User: The target is a bacterial HIT-like protein: MEPSLYDNDNVFAKILRGELPCTKVYEDDNVLAFHDIKPEAPVHVLVIPKGKFVSFDDFVESGYDVSEFFKTVGKIARQFNLHTGGYRLVTNHGKSAGQIVHHFHVHILGYPQREHDCTNNSGE

The starting binder is a nanobody, numbered sequentially along its chain: QLQLVESGGGLVQAGGSMRLSCAASGSISDLFIGWHRQAPGKQRELVAAIWGDYTYYDDSVKGRFTISRDNTKNTVYLQMNSLKVEDTAVYYCARLGFDGSPAAYWGQGTQVTVSS

In silico complex, binder last:
Amino acid sequence: MEPSLYDNDNVFAKILRGELPCTKVYEDDNVLAFHDIKPEAPVHVLVIPKGKFVSFDDFVESGYDVSEFFKTVGKIARQFNLHTGGYRLVTNHGKSAGQIVHHFHVHILGYPQREHDCTNNSGE
Amino acid sequence: QLQLVESGGGLVQAGGSMRLSCAASGSISDLFIGWHRQAPGKQRELVAAIWGDYTYYDDSVKGRFTISRDNTKNTVYLQMNSLKVEDTAVYYCARLGFDGSPAAYWGQGTQVTVSS
């Protein structure tokens, strides 16, 4: 049973070891989340498990608690009020899907609702 | 808005050397910058990248290409040694996300032509 082609020198592995910096959003024993350095949305956060998983494909076969991972993703999205404005979750598997870094990660691309929206005037 | 402009390409004989420059309109000290290339009929591919002290090289160029930066000049360099005909391409620099995703828009690039 060959492990996935996990490269211990990928950028996320180095971030997890503290060899490269990041702007942390959330961390527990199993998960690290941080801001992307090239945001593609008003909120752009990467959520990674601390285990050595190449993509969603081996992550779901690993015995890792997939439900708890995605509950954490949802908690982070709510931390940024994305549940009111909307967000996308994106993860890529394989070269044809554009995966370059082989450490499983989920992008949260979010659009928080502005505080001065008319919904805040709830004399409605 | 950060602009990146490529320069330094040209014609070079196989085995030769060339240095490309990626000049930025603002600070690059906190940016992840990649050099990409696109050969005729091929998809654009990431060749080398730099973020702080972190460097990445595609296997096809390891040992021959060196990426570096000068934060005081807001410039990223690609030193290309032992050039091969297969290195012939238009070379582009782009800002990257942490997962290696490049910007959606590309500059004009700089042509590198390696003659046998």

Advisor: All structures and binding outcomes here are computed predictions, not assay measurements.

User: The binder's Phe32, in CDR1, rests against target Ile37. Tell me if Phe32 to Trp compromises binding.

Advisor: Yes, predicted binding is weaker, so the starting design remains the template for the next edit. Trp keeps Ile37 and reaches target Val11, but binder Asp99 now lies near the like-charged target Asp36. The bigger ring may shift the binder unfavorably.

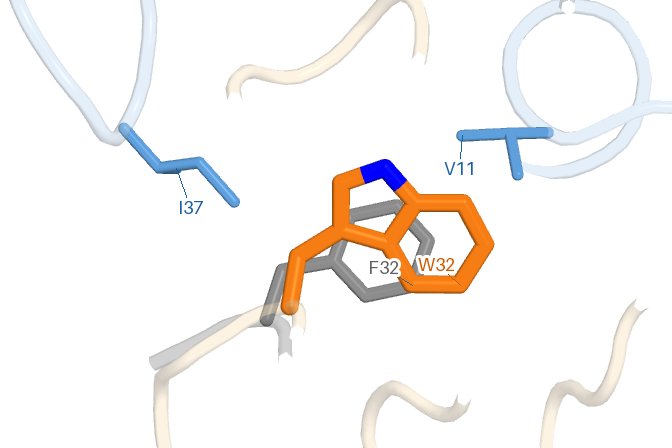
Phe32 to Trp beside target Val11 and Ile37, with the old side chain gray, the new one orange and target residues blue. Each close-up shows one of several predicted models, with close polar atoms joined by dashes; the discussion ignores those that don't recur across predictions.

User: In CDR3, Phe98 touches target Phe12, Ile15, Phe34, Asp36, Ile37 and Leu46, and its backbone hydrogen-bonds to Asp36. Should Phe98 to Leu be considered a gain-of-binding variant?

Advisor: Yes, it is predicted to gain binding, and it becomes the template. Leu no longer packs against Ile15 or Asp36 but keeps the other contacts and the backbone bond. This largely hydrophobic pocket may accommodate a compact side chain more comfortably than a rigid ring.

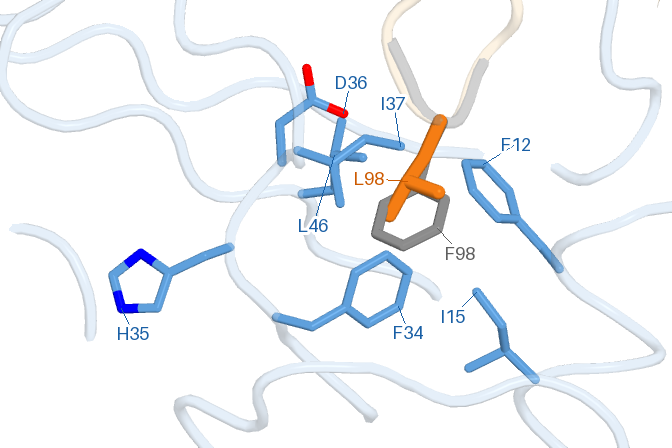
Phe98 to Leu among target Phe12, Ile15, Phe34, Asp36, Ile37 and Leu46.

User: Ala103 in CDR3 only grazes target Lys38. What does Ala103 to Trp do to affinity?

Advisor: It lowers predicted affinity sharply, and the template stands. The variant has no reliable bound arrangement, so its contacts cannot be read. There may simply be too little room for so large a ring.

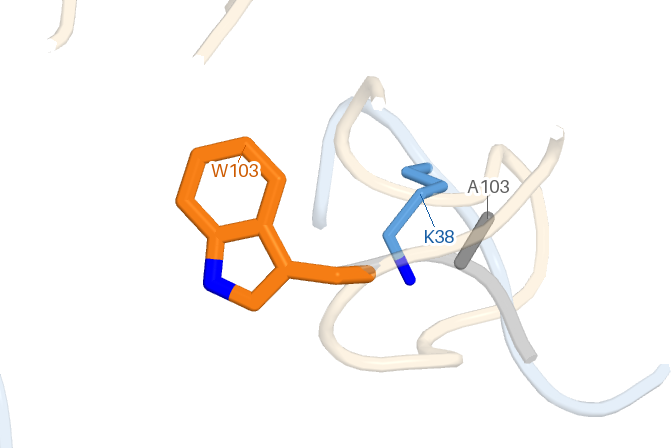
Ala103 to Trp near target Lys38, overlaid on the earlier design's pose.

User: Arg95 in CDR3 hydrogen-bonds to the backbone of target Ile37 and leans on Lys38, while binder Leu98 occupies the pocket. Would Arg95 to Asp with Leu98 to Ile make a stronger or a weaker candidate?

Advisor: Neither; it is predicted to be about equivalent, so the template is unchanged. Asp95 trades the hydrogen bond for a salt bridge with Lys38. Ile98 keeps the pocket contacts and adds packing against target Ile15 and Asp36, though binder Asp99 also comes near Asp36. Gains and losses may cancel.

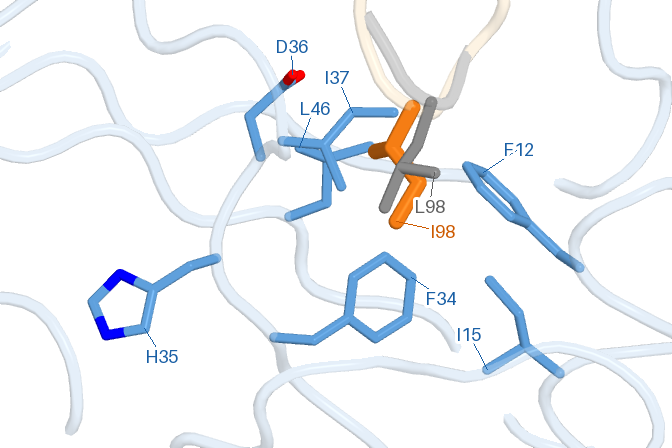
Leu98 to Ile among target Phe12, Ile15, Phe34, Asp36, Ile37 and Leu46.

User: Asp53 in CDR2 has no lasting contact with the target, and binder Ala103 brushes target Lys38. If Asp53 to Thr and Ala103 to Ser go in together, what happens to binding?

Advisor: Predicted binding increases, and both edits join the template. Thr53 still has no steady partner, Ser103 only brushes Lys38, and the binder's framework Leu46 loses contact with target Ile100. These contacts don't explain the gain, and neither edit can be credited alone.

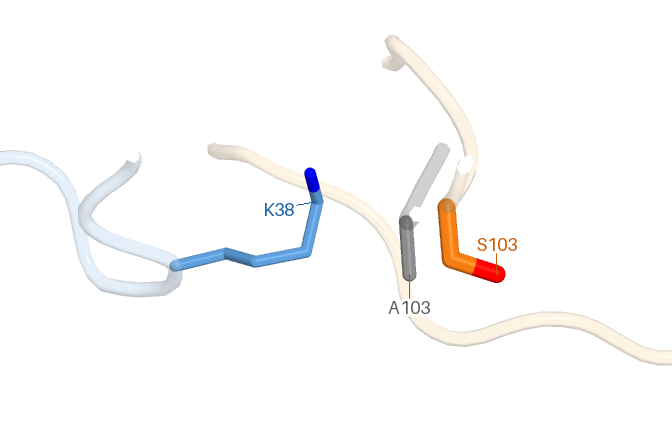
Ala103 to Ser beside target Lys38.

User: Binder Phe32 lies against target Ile37, and Leu96 in CDR3 skims target Ile37 and Lys38. Tell me if Phe32 to Arg with Leu96 to Ile compromises binding.

Advisor: Yes, predicted binding suffers badly, and neither edit is kept. No dependable pose emerges. A charge beside hydrophobic Ile37 could be costly, but this step cannot separate the two edits.

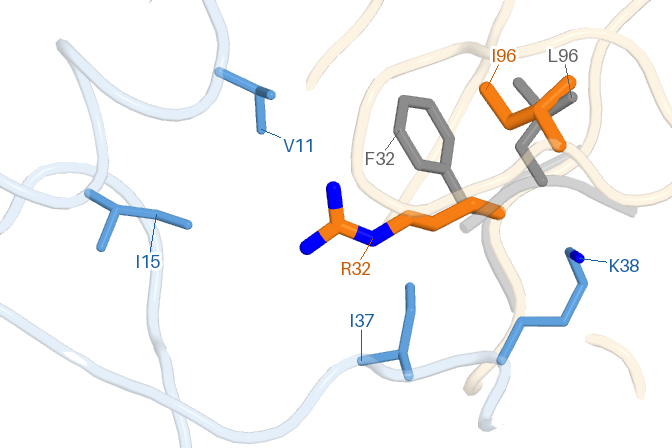
Phe32 to Arg and Leu96 to Ile, overlaid on the earlier design's pose near target Val11, Ile15, Ile37 and Lys38.

User: Asp99 in CDR3 touches target Phe12, hydrogen-bonds to His105 and His107, and shares a backbone hydrogen bond with Val101. Is Asp99 to Ser a gain-of-binding variant?

Advisor: No, it is predicted to lose binding, so Asp stays. Ser retains only a contact with His105, without any of those hydrogen bonds. It probably lacks the reach and the paired oxygens that let Asp engage both histidines.

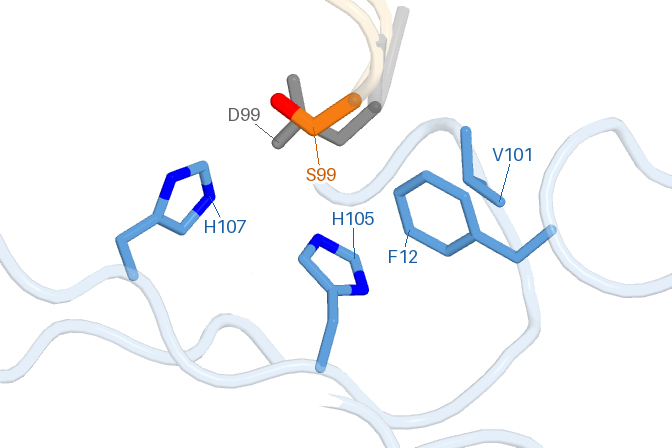
Asp99 to Ser with target Phe12, Val101, His105 and His107.

User: Gly97 in CDR3 lightly touches target Asp36 and Lys38, while binder Asp99 holds the histidines. What do Gly97 to Arg and Asp99 to Gly together do to affinity?

Advisor: They lower computed affinity greatly, and both are dropped. Arg97 forms a salt bridge with target Glu40 and bonds to the backbone of Lys38, but sits near that lysine's positive charge. Gly99 makes backbone hydrogen bonds to target Asp36 and both histidines. Meanwhile, binder Arg95 loses its bond to target Ile37, and binder Leu98 loses target Leu46. The new bonds apparently cannot make up for a disturbed loop and a missing carboxylate.

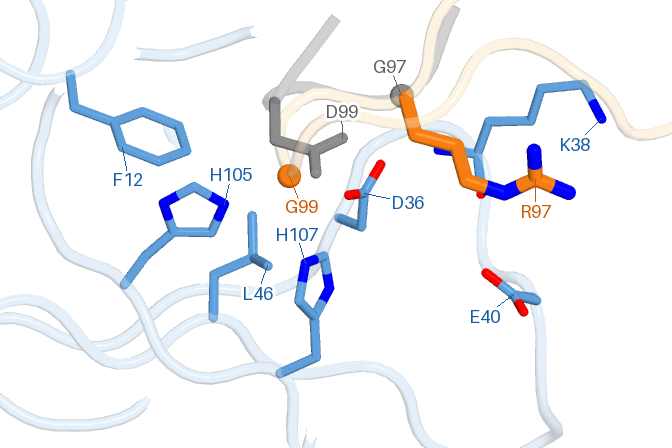
Gly97 to Arg and Asp99 to Gly near target Asp36, Lys38, Glu40, His105 and His107.

User: Binder Leu98 nestles among target Phe12, Phe34, Ile37 and Leu46. Would Leu98 to Trp be a stronger or a weaker candidate?

Advisor: Weaker, by the prediction, so the template keeps Leu. Trp adds packing against target Val11, Ile15 and Asp36 but loses Leu46, and binder Trp51 loses its contact with Val11. As with Phe, an aromatic ring seems to fit less well despite touching more residues.

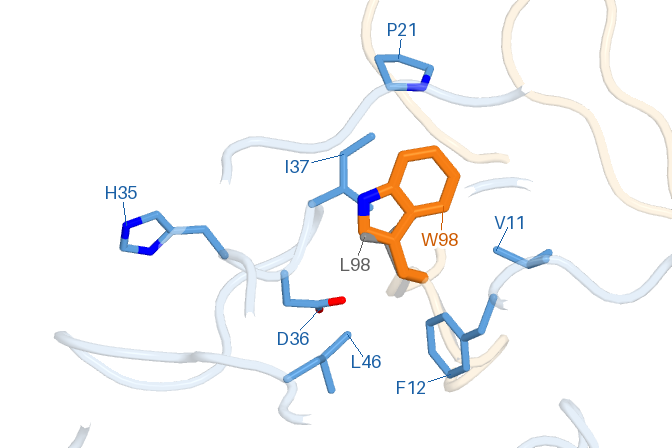
Leu98 to Trp among target Val11, Phe12, Asp36, Ile37 and Leu46.

User: Tyr54 in CDR2 lies against target Val11, Lys14 and Leu20, and Pro102 in CDR3 grazes target Lys38 and Ile100. With Tyr54 to Glu and Pro102 to Asn, what happens to binding?

Advisor: Modelled binding decreases, and the template stands. Glu54 forms a salt bridge with Lys14 but gives up Val11, while Asn102 makes only faint contacts. Binder Phe32 and Trp51 both lose target Ile37, and Trp51 also loses Pro21. That lost hydrophobic packing may outweigh the gains, which include a salt bridge from binder Asp58 to target Lys95.

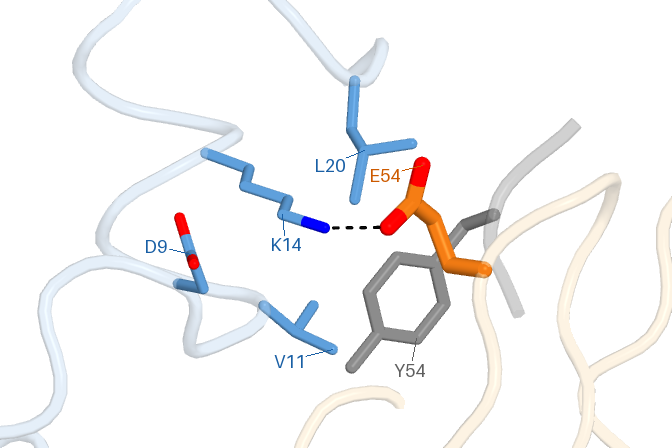
Tyr54 to Glu beside target Asp9, Val11, Lys14 and Leu20.

User: Tell me if Tyr54 to Gln alone, at that same patch of target Val11, Lys14 and Leu20, compromises binding.

Advisor: Yes, predicted binding falls steeply, so Tyr stays. Gln hydrogen-bonds to Lys14 and keeps Leu20 but loses Val11. Again binder Phe32 parts from target Ile37, and binder Trp51 from target Pro21. Both steps suggest that the tyrosine ring helps seat its aromatic neighbors.

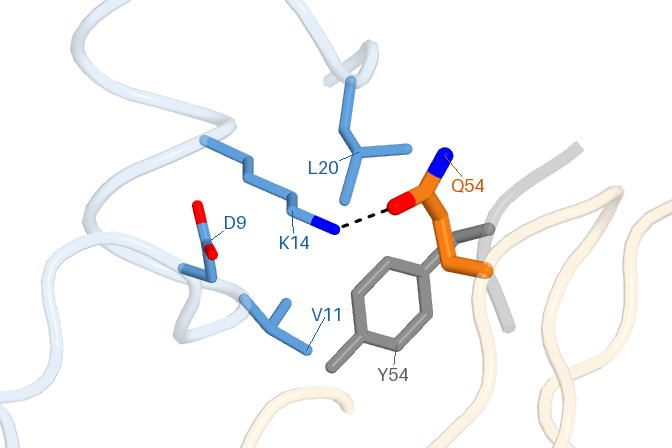
Tyr54 to Gln beside target Asp9, Val11, Lys14 and Leu20.

User: Binder Leu96 makes only glancing contact with target Ile37 and Lys38. Should Leu96 to Ile alone count as a gain-of-binding variant?

Advisor: No, it is predicted to be neutral and is not carried forward. Ile touches the same residues just as lightly. This points to Phe32 to Arg as the likelier cause of the large loss when the two were paired.

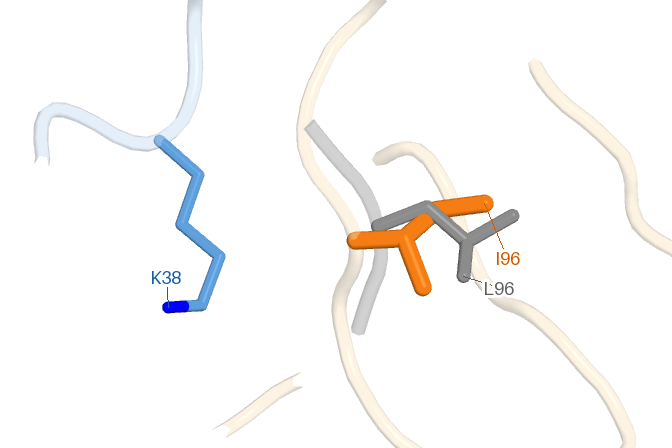
Leu96 to Ile near target Lys38.

User: Binder Arg95 bonds to the backbone of target Ile37 and touches Lys38. What does Arg95 to Asp alone do to affinity?

Advisor: It lowers predicted affinity, so Arg remains. Asp again forms a salt bridge with Lys38, which seems a poor substitute for the backbone bond. The earlier neutral result included Leu98 to Ile and used a different template, and either difference could have masked the cost.

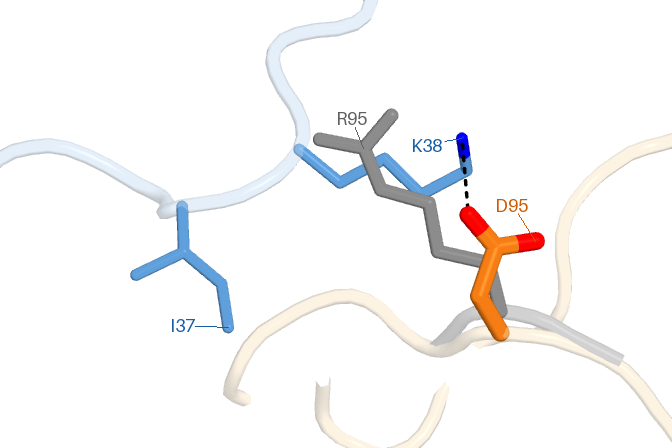
Arg95 to Asp with target Ile37 and Lys38.

User: Starting from those same contacts, would Arg95 to Pro be a stronger or a weaker candidate?

Advisor: It is expected to be weaker and is set aside. Pro still touches target Lys38 but cannot donate a hydrogen bond to Ile37, which also loses binder Phe32. The missing bond is a plausible cost shared by both replacements.

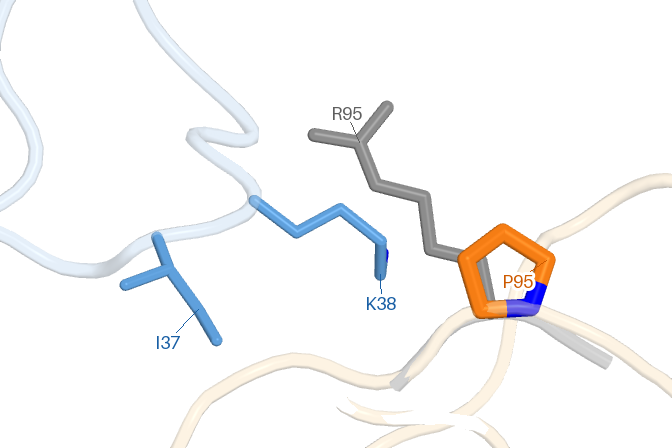
Arg95 to Pro with target Ile37 and Lys38.

User: Binder Leu98 sits against target Phe12, Phe34, Ile37 and Leu46. If Leu98 to Asp is introduced, what happens to binding?

Advisor: Predicted binding drops heavily, and Leu is retained. Asp keeps those contacts and even bonds to the backbone of Ile37, but it puts a negative charge in a greasy pocket beside target Asp36, which binder Asp99 also approaches. Repulsion and the cost of stripping water from the charge are the likely penalties.

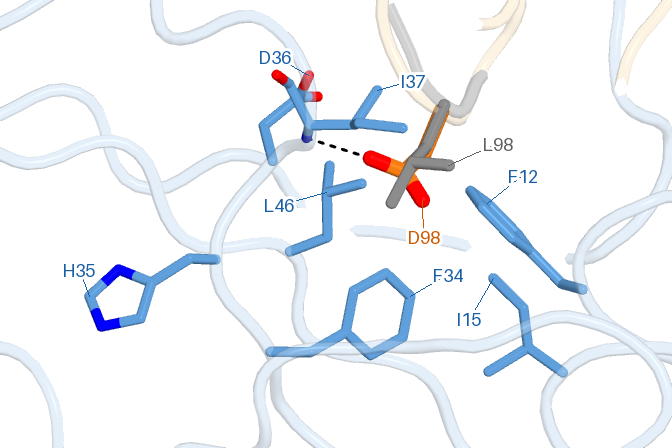
Leu98 to Asp among target Phe12, Phe34, Asp36, Ile37 and Leu46.

User: Gly100 in CDR3 scarcely reaches target Ile100 and Val101. Tell me if Gly100 to Met compromises binding.

Advisor: It doesn't; it strengthens predicted binding and joins the template. Met packs against both residues, while binder Leu46 regains target Ile100 and binder Ser103 settles against target Lys38. A flexible nonpolar side chain probably covers a hydrophobic surface that Gly leaves open.

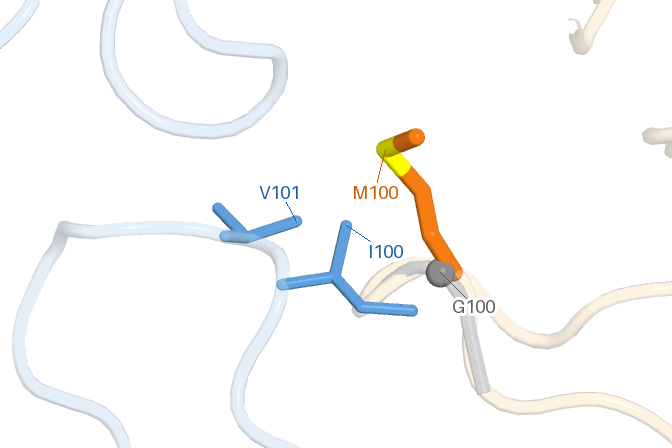
Gly100 to Met beside target Ile100 and Val101.

User: Which design is best overall?

Advisor: The one carrying Asp53 to Thr, Phe98 to Leu, Gly100 to Met and Ala103 to Ser. It is predicted to bind far better than the start, with a confidently modelled interface. Its sequence is: QLQLVESGGGLVQAGGSMRLSCAASGSISDLFIGWHRQAPGKQRELVAAIWGTYTYYDDSVKGRFTISRDNTKNTVYLQMNSLKVEDTAVYYCARLGLDMSPSAYWGQGTQVTVSS

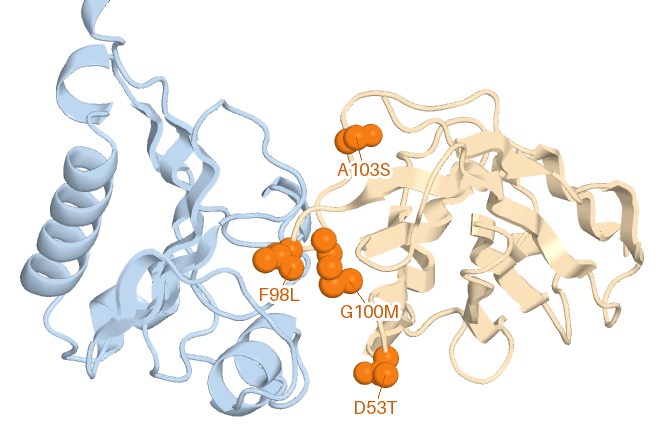
The whole final complex, with the target pale blue, the binder pale orange and side chains that differ from the start as orange spheres.

User: What does this target want from a binder?

Advisor: The predictions favor well-fitted hydrophobic packing alongside specific hydrogen bonds. In CDR3, they favor a compact nonpolar Leu98 in the pocket of target Phe12, Phe34, Ile37 and Leu46, and Met100 against target Ile100 and Val101. The binder's polar anchors are Asp99, for target His105 and His107, and Arg95, for the backbone of target Ile37. In the other loops, aromatic Phe32, Trp51 and Tyr54 cover the target surface around Val11, Leu20 and Ile37. Binder Thr53 and Ser103 are supported only as a pair.

The predictions disfavor Trp at binder positions 32, 98 and 103, a negative charge at 98, probably a positive one at 32, and replacing Tyr54 or either polar anchor. Extra contacts and salt bridges are not enough when they come at the expense of that fit.